The target was a STAS domain from Oxalobacteraceae: MSFTPTSVFTHENATQQLAAGLAAIDAGQSAFAFNQTNSIDSSAVACMLAWQRHAQQRGVKLEFQQLPINLTNLIALYGVAEFL

The starting antibody Fv, with VH and VL each numbered sequentially, was: VH: DVQLQESGPSLVKPSQTLSLTCSVTGDSIEFGIWSWIRKFPGNRLEYMGYVFGDGAAFYNPSLKSRISITRDTSKNQYYLDLNSVTTEDTATYYCANGPGRYWGQGTLVTVSA VL: DIVLTQSPATLSVTPGNSVSLSCRASQSVSTYLHWYQQKSHESPRLLIKAASELVSGIPSRFSGSGSGTDFTLSINSVETEDFGMYFCQQVKRSPKTFGGGTKLEIK

Predicted structure:
């Protein structure tokens, strides 16, 4: 089973997205699929980093799946791929 | 249009702490990655570290015992503290967003007795 | 740390001619390599991201190529406003590192 962020994942809903992902980690989910996400900004990268840090505190490494190309490009631009 | 601007002293004595502020306008620092980079005489650039909007920070291992990068989201500012400076810390200091798209103008800091 | 070696250290060119600047990494950085320009008294300006992606607002005479350890920044038909310092930066592994720079100067 996997957690799926919403199709819009931007500054406007990042706080809600962050909280939802944290709850999913606490519920034992370790796969985060972005197959529905198509509108993003830098807040999505920030949330992914916060999610991975939260999971690591619990001994879990998240798998981020099906990243859209615009998100992959933003991760590369930030230079944070090694942390995800 | 995002703008970053460094502020702080231009002269610091050896063994003191260098403290700089980066003021950010045009975007919130709450959901981002915010960097400090310095350029030494002779055009060598060094990536010093960054702070995430949630306050987590990463530091270049060469500086790890001396550096602290923090932020204040209510002021939309982030900060560099570099302890125990020597003349080898003389450089132009830049703040920049994580992608490197937006940079401050840079501030020259001279460490001299 | 990943070392980036830029060559040549200085490149003199007559405006109108084309040039290529080299950046070689001590280990693979895949395509996680950026190019910056820095003119006198200015901040670095991001030109090329992810080895080959031209940044919005940068003139099309700039292009980037390469992957792994060998990267090239090309400037087709150099203009007088292009001279200054050029730096590559790897963002594959922490700490992020810069090359030593290539000075592009008018011949």
């Amino acid at each position: 089973m996997s957690f799926t962020p919403t199709s819009v994942f931007t500054h406007e809903n990042a706080t809600q997205q962050l909280a939802a992902g944290l709850a999913a980690i606490d519920a034992g989910q370790s796969a985060f699929a972005f197959n529905q996400t198509n509108s993003i900004d830098s807040s999505a990268v920030a949330c992914m980093l916060a999610w991975q840090r939260h999971a690591q505190q619990r001994g879990v490494k998240l798998e981020f799946q099906q990243l859209p190309i615009n998100l992959t490009n933003l991760i590369a631009l930030y230079g944070v791929a090694e942390f995800l | 249009d995002v703008q970053l601007q460094e502020s702080g002293p231009s002269l610091v004595k050896p063994s003191q702490t260098l403290s700089l502020t980066c003021s950010v306008t045009g975007d919130s620092i709450e959901f981002g990655i915010w960097s400090w980079i310095r350029k030494f005489p002779g055009n060598r650039l060094e990536y010093m570290g960054y702070v995430f909007g949630d306050g987590a920070a990463f530091y270049n291992p060469s500086l790890k015992s001396r550096i602290s990068i923090t932020r204040d989201t209510s002021k939309n500012q982030y900060y560099l503290d570099l302890n125990s400076v020597t003349t080898e810390d003389t450089a132009t200091y830049y703040c920049a967003n994580g992608p490197g798209r937006y940079w401050g103008q840079g501030t020259l800091v001279t460490v001299s007795a | 740390d990943i070392v980036l070696t830029q060559s040549p250290a200085t490149l003199s060119v007559t405006p109108g001619n084309s040039v290529s600047l080299s950046c070689r990494a001590s280990q693979s950085v895949s395509t996680y390599l950026h190019w910056y320009q820095q003119k006198s008294h200015e901040s670095p300006r991001l030109l090329i991201k992810a080895a080959s992606e031209l940044v919005s607002g940068i003139p099309s005479r700039f292009s980037g190529s390469g992957s792994g350890t060998d990267f090239t920044l090309s400037i087709n038909s150099v203009e007088t406003e292009d001279f200054g310092m050029y730096f590559c930066q790897q963002v594959k592994r922490s700490p992020k590192t810069f090359g030593g720079g290539t000075k592009l100067e008018i011949k």

None of these binders was made or tested; all structures and binding effects are computed predictions.

## Design 1: VH 31

When VH Phe31 was mutated to Trp, predicted binding improved. The starting antibody had no reliable pose, but Trp31, in CDR-H1, lay against the target's His11, Ala14, Thr15, Leu18, Ser43 and Cys47, with a backbone hydrogen bond to Ser42. The larger indole ring probably covered enough of this patch to anchor the complex. This design became the template for further mutations.

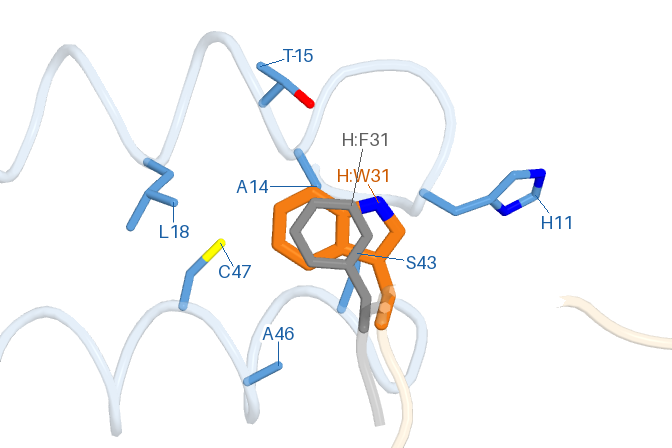
VH Phe31 to Trp, with the old side chain gray, the new one orange and target residues, including His11, Leu18 and Cys47, blue. These views use one predicted model apiece and draw its polar contacts as dashes; the text follows the consensus of the predictions, so the two can differ.

## Design 2: VH 32 and 99

With VH Gly32 to Asp and VH Pro99 to Ala in place, the binder was predicted to bind better. Gly32 had made no lasting contact, whereas Asp32 packed against and hydrogen-bonded to target Tyr78. In CDR-H3, Ala99 touched target Leu77 and Tyr78 as proline had. The new bond was a plausible cause, though neither mutation was tried alone. Both were kept.

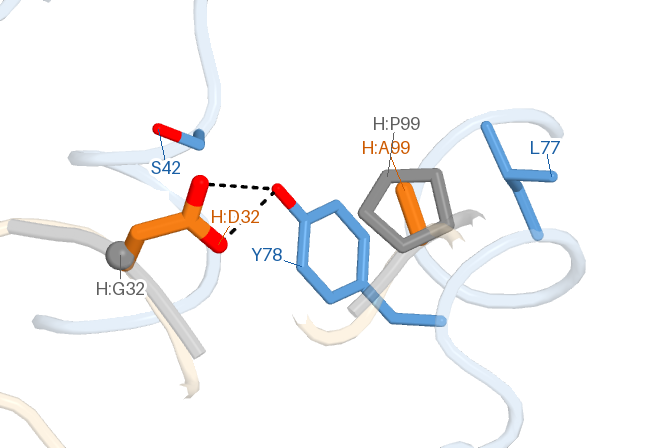
VH Gly32 to Asp and Pro99 to Ala near target Ser42, Leu77 and Tyr78.

## Design 3: VH 31, 32, 33 and 99

Introducing VH Trp31 to Phe, Asp32 to Gly, Ile33 to Met and Ala99 to Pro lowered predicted binding. Phe31 reached only the target's Ala14 and Ser43, Gly32 gave up Tyr78, and Met33 kept Tyr78 but lost Leu49. Pro99 matched alanine's contacts, while VH Phe52 left target Arg53. The thinner CDR-H1 interface probably mattered, and the template stayed.

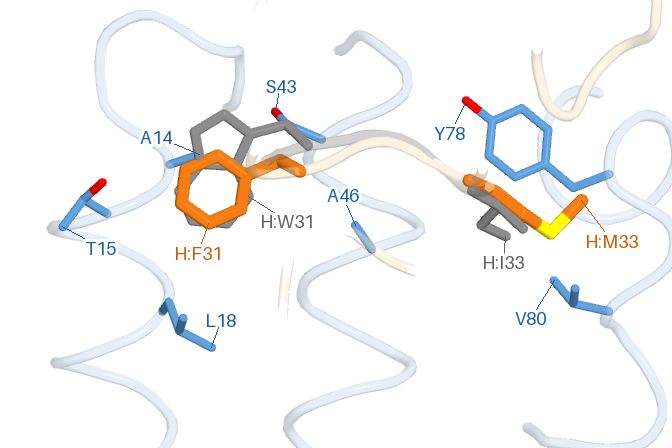
VH Trp31 to Phe and Ile33 to Met near target Ala14, Ser43 and Tyr78.

## Design 4: VH 33 and VL 32, 34 and 92

The model suggested that VH Ile33 to Val, with VL Tyr32 to Asp, His34 to Gly and Lys92 to Gly, left affinity far lower. No dependable pose remained. In the template, VH Ile33 had packed against target Leu49 and Tyr78, VL Tyr32 against target Ala76, and VL His34 against target Leu77, also hydrogen-bonding to its backbone. VL Lys92 had no stable contact. Shrinking several contacting side chains together probably removed too much support, and the design was dropped.

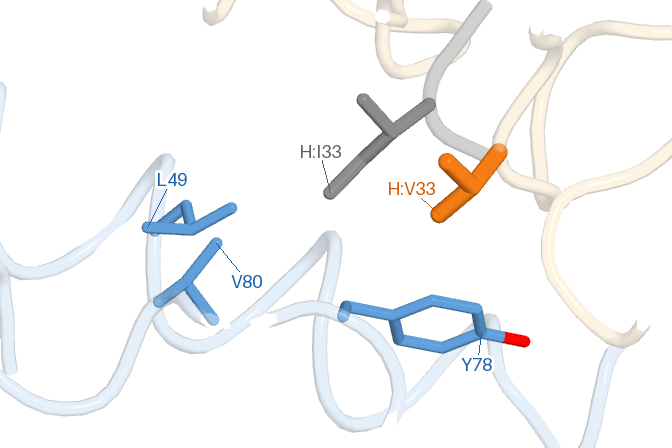
VH Ile33 to Val beside target Leu49, Tyr78 and Val80.

## Design 5: VH 98

Next came VH Gly98 to Ala, which helped predicted binding. Glycine had only grazed target Leu77 and Tyr78; alanine packed against Tyr78, and VH Tyr50 gained contact with target Phe83. The added methyl may have filled a small gap or steadied CDR-H3. Ala98 joined the template.

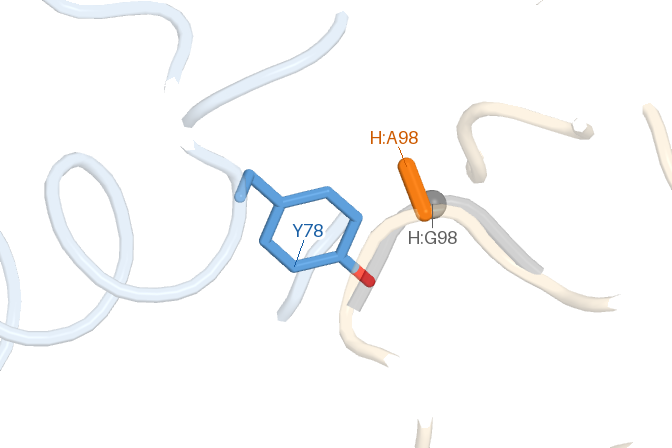
VH Gly98 to Ala beside target Tyr78.

## Design 6: VL 34 and 94

When VL His34 to Phe and VL Ser94 to Tyr were introduced, predicted binding weakened sharply. Phe34 still touched target Leu77, but its ring could not hydrogen-bond to the backbone. Tyr94 reached target Phe83 and kept the backbone bond to Glu82, yet lost serine's side-chain bond. VH Trp31, Ile33 and Tyr50 also lost contact with target Leu18, Leu49 and Phe83, respectively. Aromatic bulk seemed a poor substitute for well-placed polar groups, and neither mutation was kept.

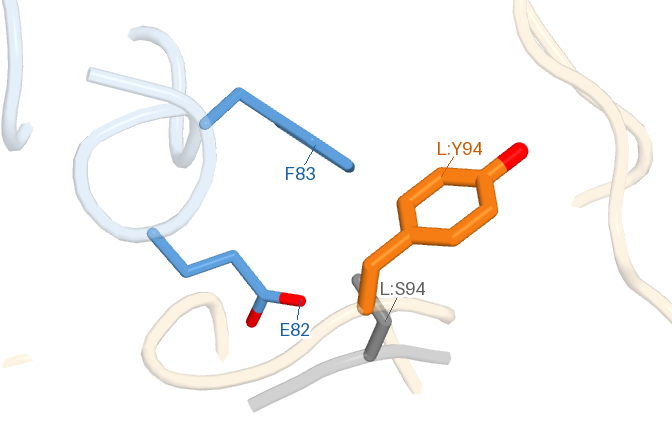
VL Ser94 to Tyr beside target Glu82 and Phe83.

## Design 7: VH 27

With VH Asp27 mutated to His, expected binding was about the same. Asp27 had hydrogen-bonded to target His11, while His27 merely brushed target Ser42, and VH Trp31 lost His11 too. Contact with His11 therefore appeared dispensable. The template was unchanged.

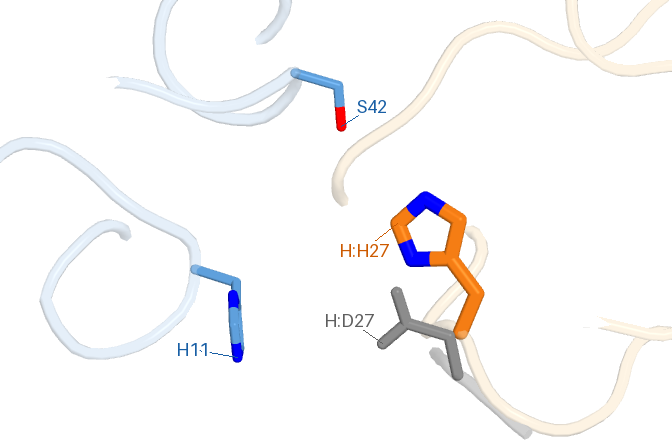
VH Asp27 to His near target His11 and Ser42.

## Design 8: VH 58

Introducing VH Phe58 to Met left predicted binding essentially intact. Both side chains rested on target Phe83, suggesting that this CDR-H2 position did not need an aromatic ring. The template retained Phe58.

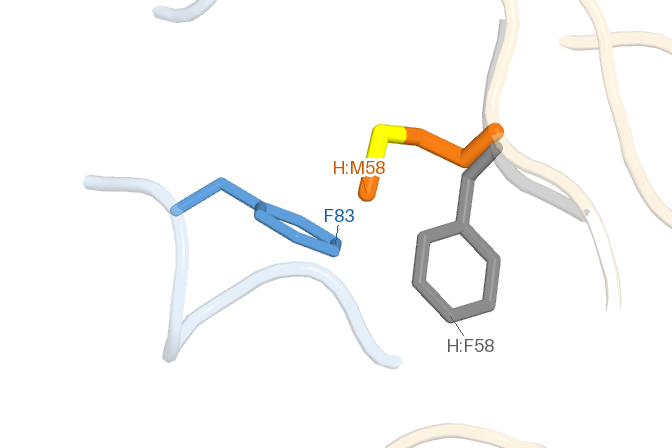
VH Phe58 to Met beside target Phe83.

## Design 9: VH 31

The model suggested that VH Trp31 to Asp left affinity far below the template's. Tryptophan had spanned the target patch around Ala14, Leu18 and Cys47, with backbone hydrogen bonds to Ser42 and Ser43; with aspartate, no convincing pose emerged. A short, charged side chain probably could not cover that surface and would be costly to bury. Trp31 stayed.

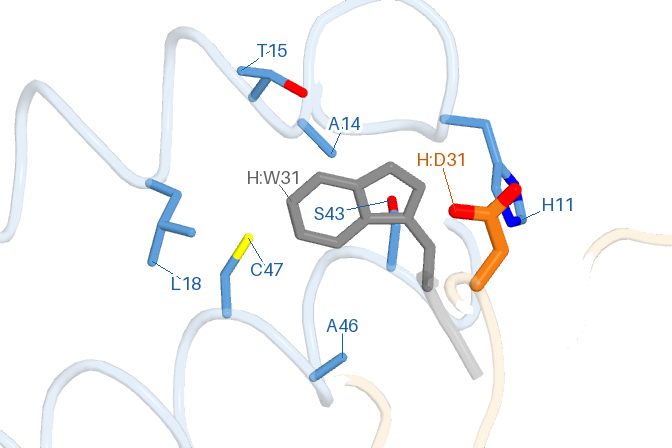
VH Trp31 to Asp near target Ala14, Leu18, Ser43 and Cys47.

## Design 10: VH 31 and 32

Pairing VH Trp31 to Phe with VH Asp32 to Gly hurt predicted binding severely. Phe31 held the target's Ala14, Ser43 and Cys47 but lost His11, Thr15, Leu18 and the backbone bonds, while Gly32 lost Tyr78. A new contact between VH Phe52 and target Val80 evidently did not compensate. The template stood.

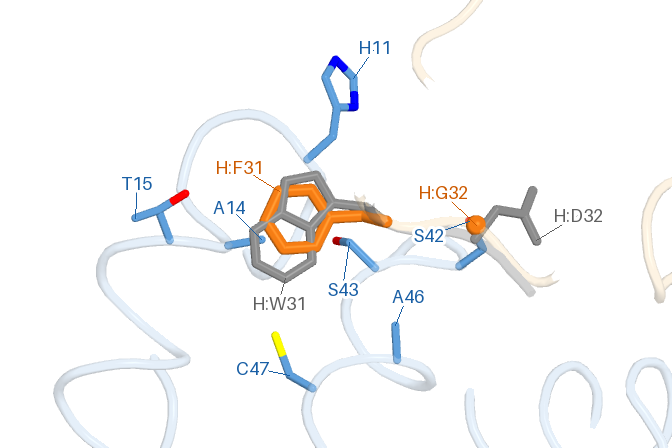
VH Trp31 to Phe and Asp32 to Gly near target Ala14, Ser43 and Cys47.

## Design 11: VL 96

When VL Lys96 was changed to Arg, predicted binding weakened. Lysine, in CDR-L3, had hydrogen-bonded to the backbone of target Tyr78 and packed against Gly79. Arginine bonded to the Leu77 backbone instead and lost Gly79. Since the charge was conserved, the broader guanidinium group probably fitted less well. Lys96 was retained.

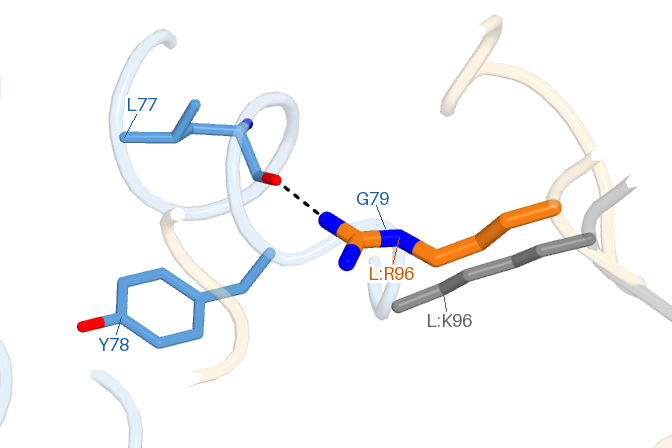
VL Lys96 to Arg beside target Leu77, Tyr78 and Gly79.

## Design 12: VH 33 and 52

With VH Ile33 to Leu and VH Phe52 to Ser in place, the binder was expected to bind better. Leu33 preserved the packing against target Leu49 and Tyr78. Phe52 had contacted target Leu49, Arg53 and Phe83, whereas Ser52 only skimmed Arg53. VH Asp32 gained target Ser42, and VH Tyr50 lost target Phe83. These contacts did not readily explain the improvement. Both mutations were carried forward.

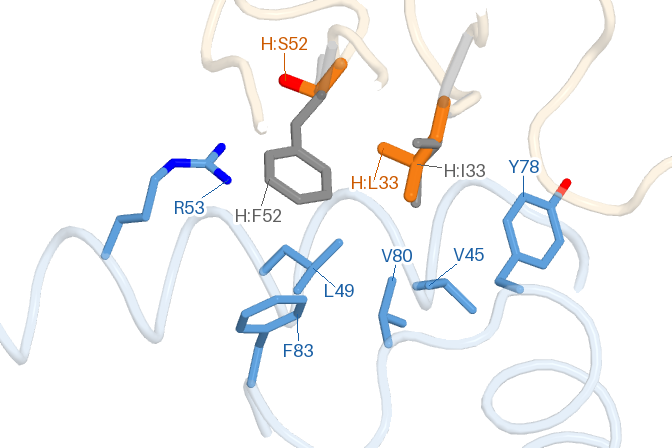
VH Ile33 to Leu and Phe52 to Ser near target Leu49, Arg53, Tyr78 and Phe83.

## Design 13: VH 31 and VL 32

Introducing VH Trp31 to Phe and VL Tyr32 to Glu greatly lowered predicted binding. Phe31 again fell short of target His11, Thr15 and Leu18, though its backbone bond to Ser42 survived. VL Tyr32 had lain against target Ala76 and Ala81, but glutamate scarcely reached Ala76. Lost ring packing in either chain could have contributed, and both mutations were discarded.

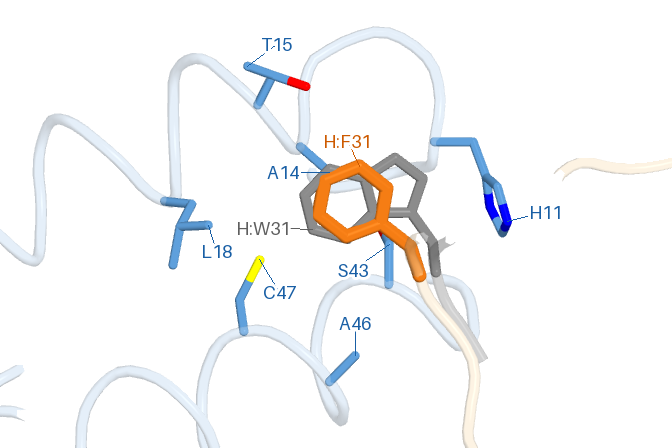
VH Trp31 to Phe near target His11, Thr15, Leu18 and Cys47.

## Design 14: VL 55

The model suggested that VL Val55 to Met left affinity roughly where it was. Neither side chain at this CDR-L2 position made lasting contact with the target, consistent with the neutral result. The template kept Val55.

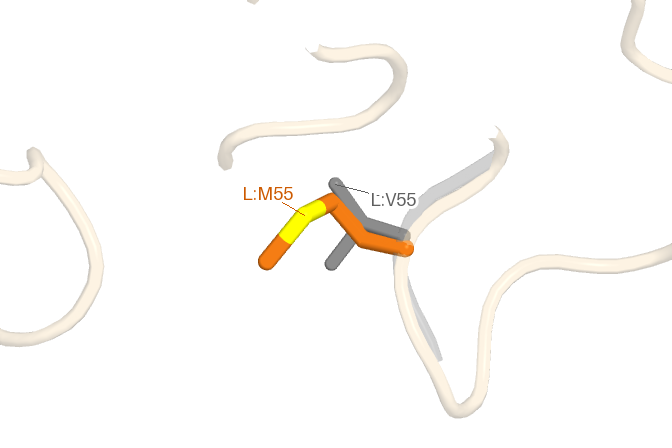
VL Val55 to Met, with no target residue near enough to draw.

## Design 15: VH 30 and 101

Combining VH Glu30 to Arg with VH Arg101 to Ile helped predicted binding. Neither original residue had engaged the target consistently. Arg30 now grazed target Leu18, and Ile101 grazed target Leu77. Such light contacts explained little, although moving charges around the interface rim may have mattered. Both entered the template.

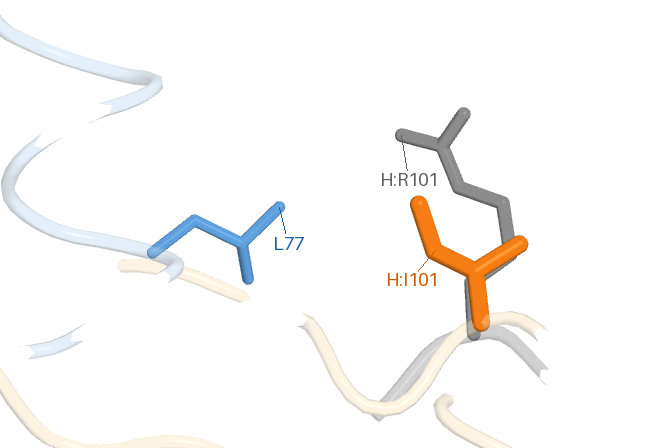
VH Arg101 to Ile near target Leu77.

## Design 16: VH 33 and VL 94

When VH Leu33 to Asp and VL Ser94 to Gly were introduced, predicted binding fell steeply. The model found no trustworthy pose. Aspartate would put a charge where leucine had packed against target Leu49 and Tyr78, and glycine lacked the hydroxyl that had bonded to target Glu82. Either could have been responsible, and the template remained.

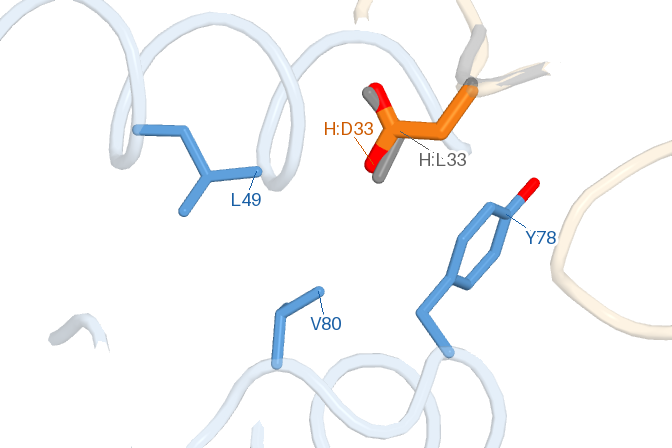
VH Leu33 to Asp, laid onto the template's pose, beside target Leu49, Tyr78 and Val80.

## Design 17: VH 27 and 58, VL 53 and 55

With VH Asp27 to Gly, VH Phe58 to Asn, VL Glu53 to Pro and VL Val55 to Met in place, the binder was predicted to bind better. Gly27 lost the hydrogen bond to target His11, Asn58 only brushed target Phe83, and Pro53 lost a faint contact with target Asn73. Met55 remained out of contact, and VH Asp32 left target Ser42. The contacts, which only diminished, did not explain the gain. All four mutations were kept.

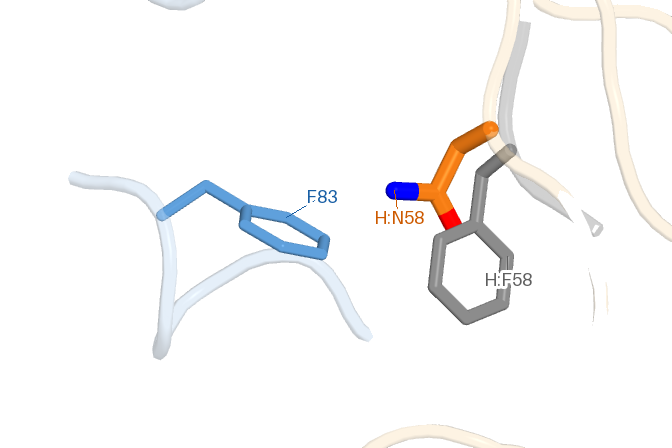
VH Phe58 to Asn beside target Phe83.

## What the predictions favored

Design 17 was the best overall, with a confidently modelled interface and far better predicted binding than the start: VH: DVQLQESGPSLVKPSQTLSLTCSVTGGSIRWDLWSWIRKFPGNRLEYMGYVSGDGAANYNPSLKSRISITRDTSKNQYYLDLNSVTTEDTATYYCANAAGIYWGQGTLVTVSA VL: DIVLTQSPATLSVTPGNSVSLSCRASQSVSTYLHWYQQKSHESPRLLIKAASPLMSGIPSRFSGSGSGTDFTLSINSVETEDFGMYFCQQVKRSPKTFGGGTKLEIK

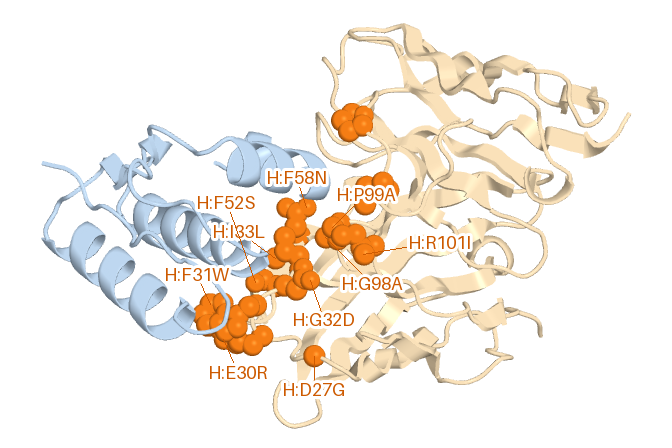
The final complex, with the target pale blue, the binder pale orange and side chains that differ from the start as orange spheres.

The predictions favored tryptophan at VH 31, covering the target's helical patch around Ala14, Leu18, Ser43 and Cys47. Around target Leu77 and Tyr78, the preferred designs had a hydrogen-bonding Asp at VH 32, a hydrophobic Leu at VH 33 that also reached Leu49, and compact alanines at VH 98 and 99.

In VL, they retained Tyr32 against target Ala76 and Ala81, and polar side chains placed for hydrogen bonds: His34 and Lys96 to the target backbone at Leu77 and Tyr78, and Ser94 to Glu82. Of these, only Lys96 was changed in isolation. The final model also showed a salt bridge from VH Asp54 to target Arg53, with VH Ala56, VL Lys49 and VL Val91 packing against target Arg53, Leu77 and Gly79, respectively; these positions were never varied.

The predictions disfavored Phe or Asp at VH 31 and Arg at VL 96. Less certainly, because the mutations came in combination, they disfavored acidic residues at VH 33 or VL 32 and removal of the hydrogen-bonding groups at VH 32, VL 34 and VL 94. VH 27, VH 58 and VL 55 appeared to tolerate change.